The target was a carboxymuconolactone decarboxylase-like domain-containing protein from bacteria, with this sequence: MIQIKEQDIPPGYYEKLMVVENYLKEIPIEIGLLELIRLRVSQLNKCAYCVDMHHKELRNTGETELRLASLCVWQETPYFNEKERLILQFTEELTILKDHSIGQSLLDNLGRFFTKNEICQLTLAIAQINTWTRLMRAFSFTPGNYQVKNHHQ

The starting design was a 68-residue minibinder: NKRLSDEELKAEIREAIDKARRNAGTEDAEEAREIAFDFIMWLMFHYPDNKDAEVAELLKELREMVRQ

This is the structural model for those sequences.
């Protein structure tokens, strides 16, 4: 029986993904919005490790427990503002792909909050977490032990 | 949020290495590797471009311990 373990991962594997992570750390988009994207993709792609990690990272940005619990049903709640709802819609459209391209009205609405450069950066953030969730699902990593280190205490 | 200094990063990585060493060959070795992996994920997410040479060497050592 073939199982993929940590020791089977080729050298340089994670380092290539980290190049994109380095770029994303420097973009002018709020960390809370990036973590919202990351958690939502983690839920959509059913990556348990990624949900654990990004739930904790999003909580560390000051997020409420109700917004965290409700993200999976965000459309049915009033807890997310217009900017967040557009980001979540964009995230879902680029994660659950359908027979059509992104609608022009969604792009125009994003343009009310983001520059064209920033919209491109959002697409990269969405694609990157989609890549991570698929890779992490291929490996049998145990969720639950991830910790956000905080030294302001 | 304040980022860890290079000295603070070195201290955290050394502690993780020491913990992995203390648990190597024990019944806790697999759990210790999982904890070390989670810490590496945190480090890669928050400090992906750290330039300090000693931090880089310590992280390399920690990654090798997890891979075993």
């Amino acid at each position: 029986m073939i199982q993929i373990k940590e020791q089977d991962i080729p050298p340089g594997y994670y380092e290539k993904l980290m190049v994109v992570e380095n770029y994303l750390k420097e973009i002018p988009i709020e960390i809370g919005l990036l973590e919202l994207i990351r958690l939502r993709v983690s839920q959509l792609n059913k990556c348990a490790y990624c949900v654990d990690m990004h739930h904790k990272e999003l909580r560390n940005t000051g997020e409420t427990e109700l917004r965290l619990a409700s993200l999976c049903v965000w459309q049915e709640t009033p807890y997310f503002n217009e900017k967040e709802r557009l980001i979540l819609q964009f995230t879902e459209e680029l994660t659950i792909l359908k027979d059509h391209s992104i609608g022009q009205s969604l792009l125009d609405n994003l343009g009310r909050f983001f520059t064209k450069n920033e919209i491109c950066q959002l697409t990269l953030a969405i694609a990157q977490i989609n890549t991570w969730t698929r890779l992490m699902r291929a490996f049998s990593f145990t969720p639950g032990n991830y910790q956000v280190k905080n030294h302001h205490q | 949020n304040k980022r860890l200094s290079d000295e603070e990063l070195k201290a955290e990585i050394r502690e993780a290495i020491d913990k992995a060493r203390r648990n190597a060959g024990t019944e806790d070795a697999e759990e210790a590797r999982e904890i070390a992996f989670d810490f590496i994920m945190w480090l890669m997410f928050h400090y992906p471009d750290n330039k300090d040479a000693e931090v880089a060497e310590l992280l390399k050592e920690l990654r090798e311990m997890v891979r075993q």

All structures and binding effects here were computed rather than measured, so experiments might show something different.

The first variant was M44Y+P48Y, and with this pair introduced into the binder, predicted binding stayed about the same. In the binder's second helix, M44 had rested against target Y14 and M18. Tyrosine kept both contacts and added hydrogen bonds to target E15 and, through its backbone, K25. In the following loop, the other tyrosine lay against target K25 and E26, whereas proline had touched M18, N22 and K25. The new hydrogen bonds brought no net gain, and the starting design remained the incumbent.

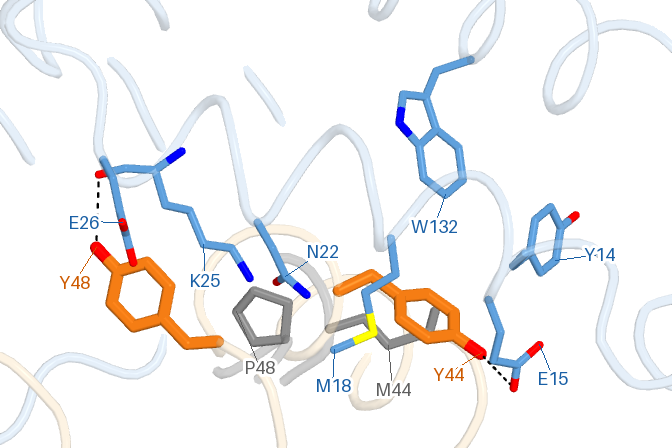
M44Y+P48Y is shown near target Y14, E15, M18, N22, K25 and E26, with old side chains in gray, new ones in orange and target residues in blue. Each close-up shows one of several predicted models, with close polar atoms joined by dashes; only those that persist from model to model count as bonds in the text.

Given W42F+M44A, predicted binding rose sharply. At position 42 in the second helix, phenylalanine reached the same target residues as tryptophan, Y146, V148 and K149, with a smaller ring. Alanine at 44 kept target M18 but lost Y14. Meanwhile, binder K2 gained contact with target N150 and hydrogen bonds to the backbone of N60 and H151. This variant alone could not show which substitution mattered, and both were carried forward in the new incumbent.

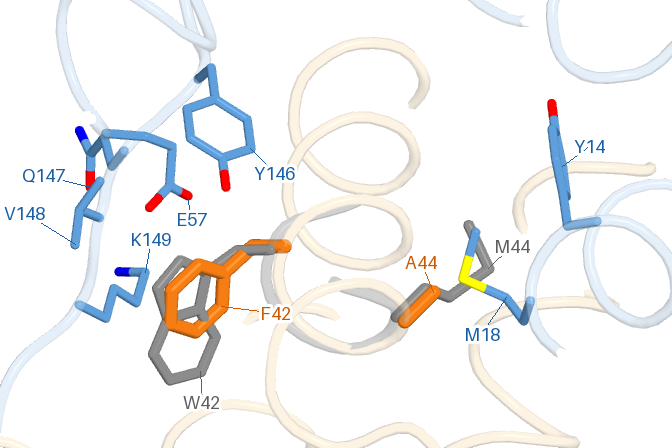
W42F+M44A is shown with target Y14, M18, Y146, V148 and K149.

E34Q rendered the binder less potent in the predictions. Binder E34, in the second helix, sat near the target's negatively charged E6, so removing its charge might have seemed helpful. But it also formed a hydrogen bond to target T142, and glutamine only grazed either residue. Losing that bond may have cost more than relief from repulsion returned, so the glutamate stayed.

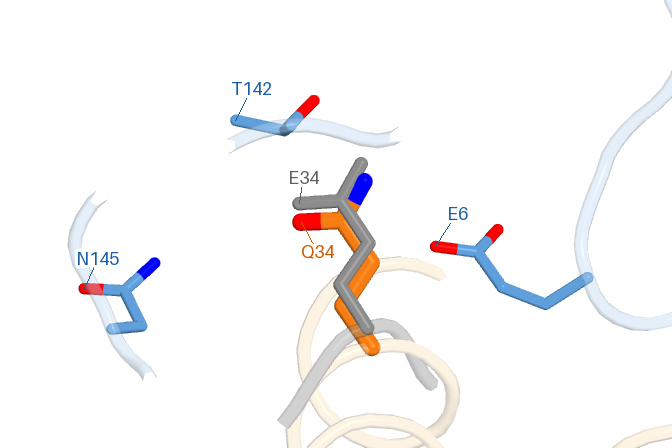
E34Q is shown beside target E6, T142 and N145.

Predicted binding after E12R+F42Y was far weaker. In the binder's first helix, E12 had formed a salt bridge with target K149, whereas arginine, sharing the lysine's positive charge, hardly met it. Tyrosine at 42 preserved the ring's contacts and added a hydrogen bond to the backbone of target K149. Elsewhere, binder K2 lost target N60 and N150. The charge reversal was a plausible cause, though it was not tested alone, and neither substitution was kept.

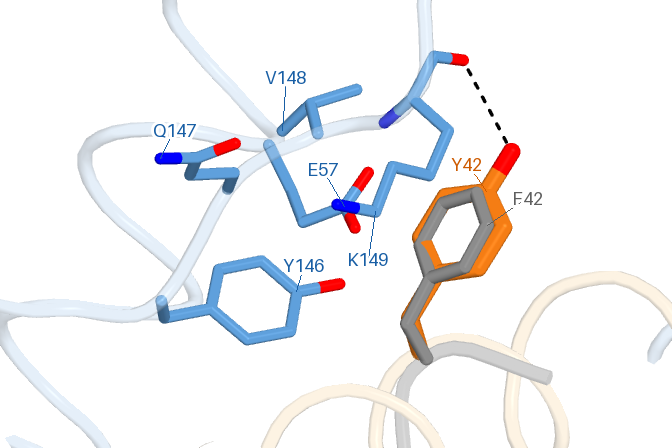
F42Y is shown with target Y146, V148 and K149.

The A44M variant, modelled in complex with the target, appeared to be a stronger binder. Restoring methionine recovered contact with target Y14 alongside M18, suggesting that a long, flexible hydrophobic chain covered this patch better than a methyl group. The variant became the incumbent. It differed from the start only by W42F, so the earlier large gain could now be credited to that substitution.

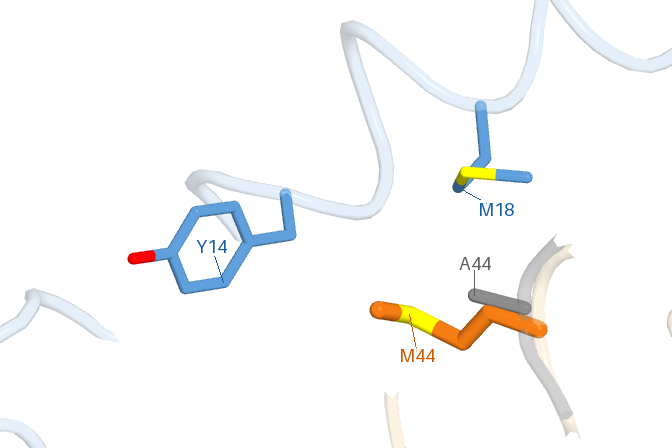
A44M is shown against target Y14 and M18.

When L4Y was introduced, computed binding weakened greatly. Leucine in the binder's N-terminal loop had lain against target K149 and N150, while tyrosine settled against H151 instead. Nearby, binder K2 lost target N60 and N150, and binder N1 took them up. The larger ring seemed to shift the whole loop into a less favorable arrangement, and the incumbent stood.

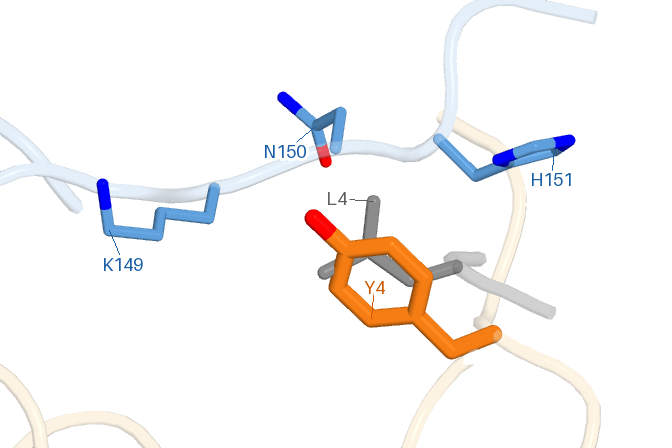
L4Y is shown near target K149, N150 and H151.

With R3F+M44E, predicted binding dropped steeply. Loop position 3 made only glancing contact with the target as either arginine or phenylalanine. At 44, glutamate still touched target M18, but lost Y14 and brought a negative charge close to E15. An acid on a hydrophobic patch beside another acid was the likelier problem, although the pairing left that unproven. Both substitutions were discarded.

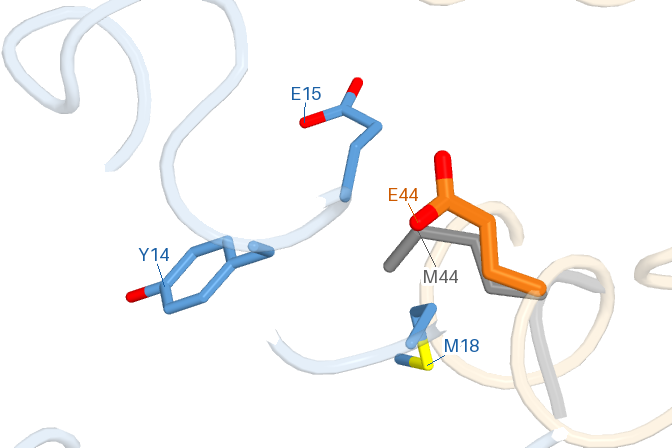
M44E is shown with target Y14, E15 and M18.

R63Q+R67H left the binder neither more nor less potent, as far as the predictions could tell. Both positions lay in the third helix. Glutamine at 63 replaced a salt bridge to target E15 with a hydrogen bond. Histidine at 67 stayed against target P11 and bonded to the backbone of Q7 instead of I9. One set of polar contacts apparently stood in for another, and the incumbent kept its arginines.

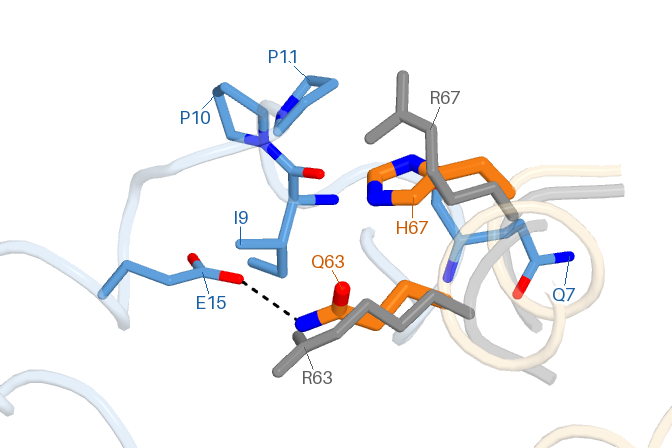
R63Q+R67H is shown near target Q7, I9, P11 and E15.

Computed binding after M41I was about the same. Methionine in the second helix had touched target W132, and the branched isoleucine met target Y14 and M53 instead. With several hydrophobic neighbors available, this position seemed able to trade one contact for another at little cost. The incumbent was unchanged.

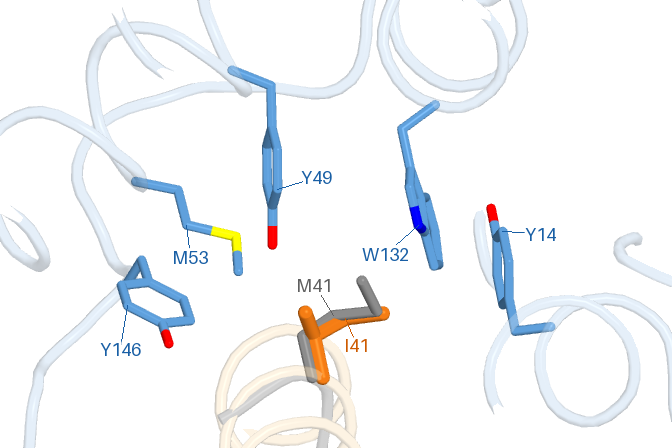
M41I is shown among target Y14, M53 and W132.

In the modelled complex, the E8S variant appeared to be a weaker binder. Glutamate in the first helix had both leaned on target H151 and formed a hydrogen bond with it. Serine made no consistent contact with the target. It can form hydrogen bonds too, but was probably too short to span this gap, and it was not kept.

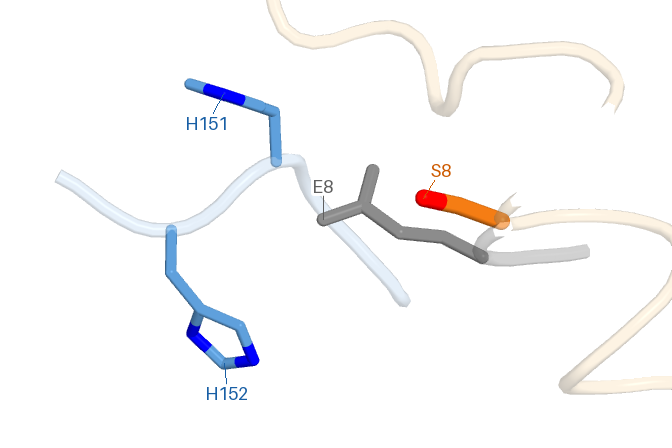
E8S is shown beside target H151 and H152.

When R63L went into the binder, predicted binding weakened. The salt bridge from the third helix to target E15 disappeared, and leucine only brushed target Y14 and E15. Together with the earlier tolerance of glutamine in a pair, this suggested that position 63 needed a polar partner for that acid, though perhaps not a charged one. Arginine stayed.

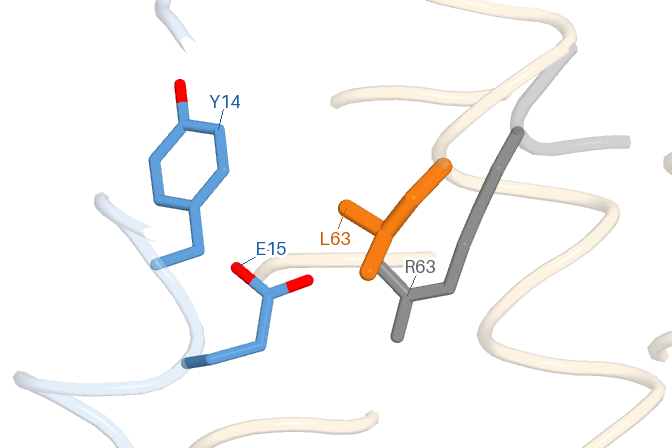
R63L is shown with target Y14 and E15.

Given E8L, predicted binding dropped. Unlike serine, leucine still lay against target H151, but it could not supply the glutamate's hydrogen bond. Reaching the histidine was apparently not enough, and both results at this position pointed to a need for length and a polar tip together. The incumbent kept E8.

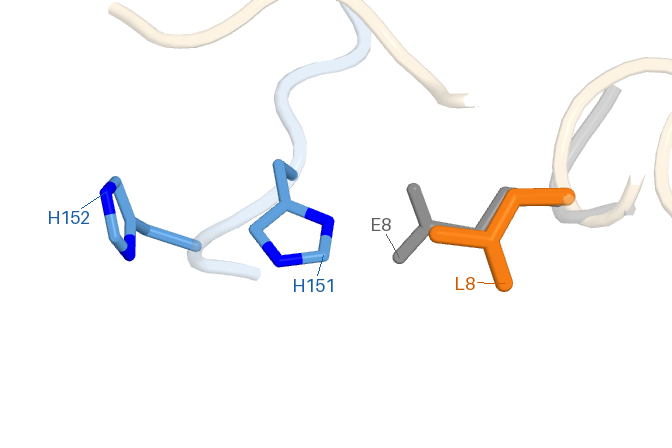
E8L is shown next to target H151 and H152.

F42K rendered the binder far less potent in the predictions. Phenylalanine had nestled against target Y146, V148 and K149, but with lysine the binder could not be placed reliably, so no new contacts could be read. Replacing an aromatic ring with a positive charge in a largely hydrophobic site, next to a target lysine, plausibly disrupted a central anchor. The variant was set aside.

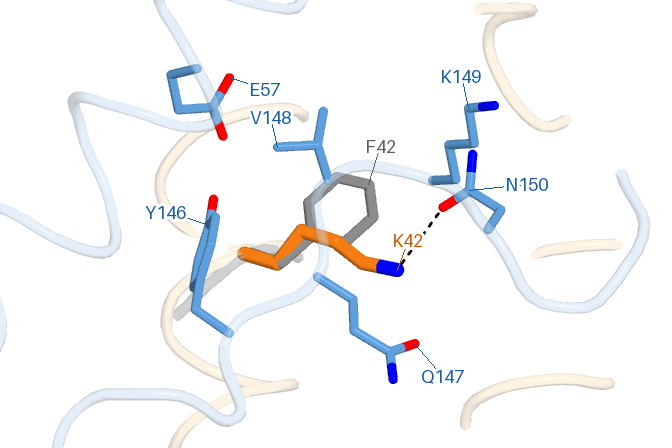
F42K is shown with target Y146, V148 and K149.

Predicted binding after P48N was weaker. Both proline and asparagine touched target N22 from the loop after the second helix, so the local contacts did not explain the result. Farther away, binder K2 lost target N60 and N150, though how that related to the substitution was unclear. Proline was retained.

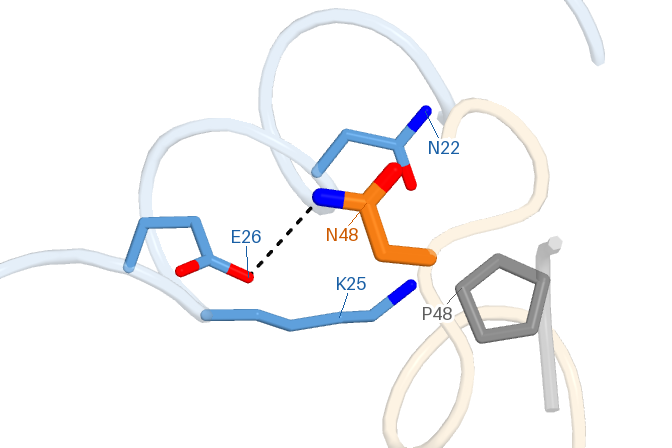
P48N is shown near target N22, K25 and E26.

The D38S variant, modelled with the target, seemed to bind more strongly. Aspartate in the second helix had formed hydrogen bonds to target Y49 and the backbone of Y146. Serine kept the bond to Y49 and still lay against N145 and Y146, despite losing the backbone bond. Next door, binder F37 regained contact with target F141. A small, neutral hydroxyl may have supplied the useful bond without the cost of partly burying a charge. This variant became the incumbent, carrying W42F+D38S.

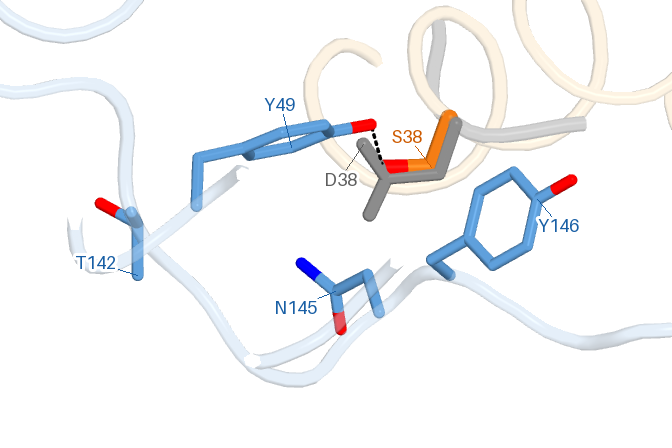
D38S is shown among target Y49, N145 and Y146.

Once F39Y was introduced, computed binding weakened greatly. Phenylalanine in the second helix had rested on target K149, which tyrosine scarcely reached. Binder K2 also lost its contacts with target N60, N150 and H151. The added hydroxyl may have been hard to accommodate there, disturbing the fit along the target's C-terminal stretch. The incumbent kept F39.

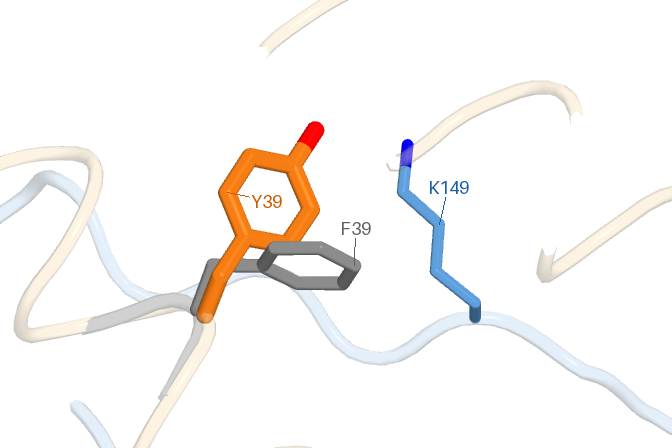
F39Y is shown beside target K149.

With L4I, predicted binding fell. Leucine in the N-terminal loop touched target N150, and isoleucine touched both N150 and H151, so the contacts offered no clear reason for the loss. Since tyrosine had also fared poorly, leucine's particular shape may have mattered more than hydrophobicity alone. Leucine stayed.

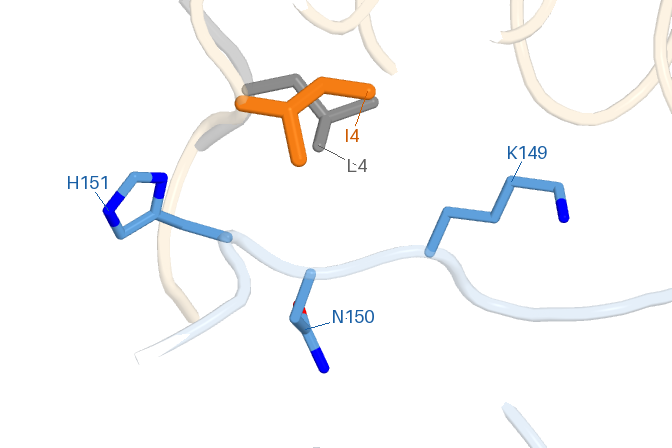
L4I is shown with target K149, N150 and H151.

S38G made the binder less potent, according to the predictions. Glycine lost the serine's hydrogen bond to target Y49 and made only faint contact with Y49 and Y146. It also tends to destabilize helices. The advantage of serine over aspartate was therefore probably more than a matter of smaller size, and serine was retained.

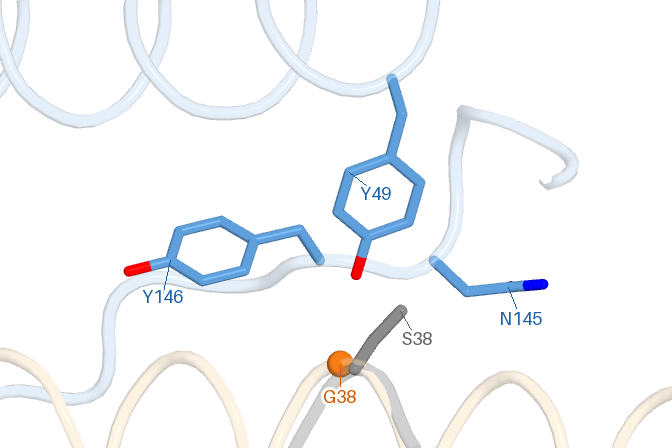
S38G is shown near target Y49, N145 and Y146.

Predicted binding after E12D+F45H was weaker. Aspartate at 12 kept the negative charge but, being one carbon shorter, lost the salt bridge to target K149. In the second helix, binder F45 had touched target E21 and M53, with a hydrogen bond from its backbone to K25. Histidine instead bonded to target E35 and lay against R38, M53 and E57. Either substitution could have caused the loss, and neither was carried forward.

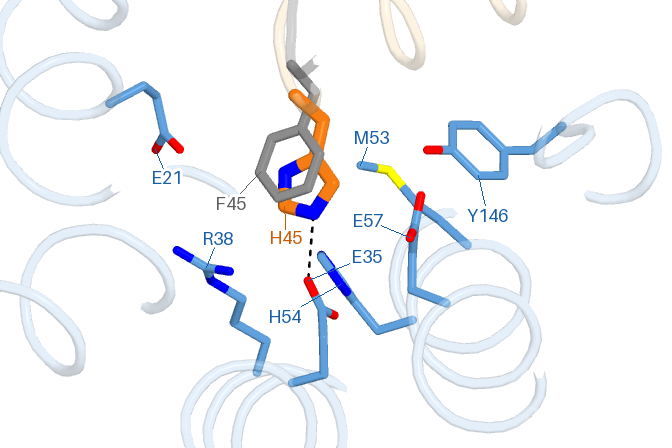
F45H is shown among target E21, E35, R38, M53 and E57.

The best design overall was thus W42F+D38S, which had a confidently modelled interface and was predicted to bind far better than the start: NKRLSDEELKAEIREAIDKARRNAGTEDAEEAREIAFSFIMFLMFHYPDNKDAEVAELLKELREMVRQ

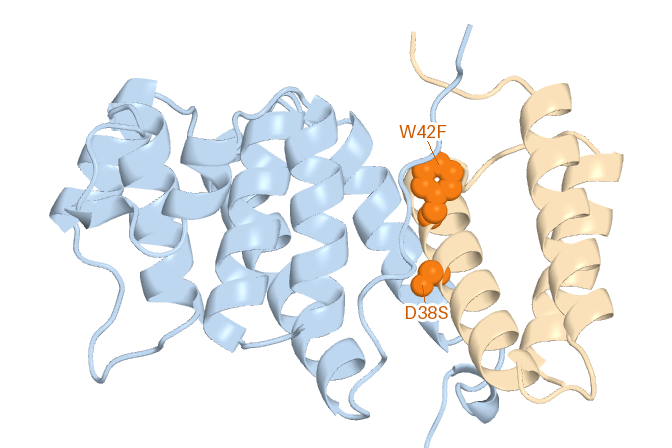
The whole final complex is shown with the target in pale blue, the binder in pale orange and the side chains changed by W42F+D38S as orange spheres.

Against this target, the predictions favored an interface built on the binder's second helix. Phenylalanine suited position 42, against target Y146, V148 and K149, and position 39, against K149. Position 38 did best with a small, neutral side chain able to bond to target Y49, and position 44 with one long enough to cover target Y14 and M18, such as methionine. Position 41 accepted either methionine or isoleucine. Binder F37, F45 and H46 also lined the interface, though none was tested alone.

Around that core, the predictions favored polar side chains with enough reach: glutamate at 8 for target H151, arginine or possibly glutamine at 63 for target E15, and, on evidence from paired substitutions only, glutamate at 12 for target K149. They also supported keeping binder L4, E34 and P48. They disfavored lysine or the bulkier tryptophan at 42, tyrosine at 39, glycine at 38, leucine at 8 or 63, and probably an acid at 44.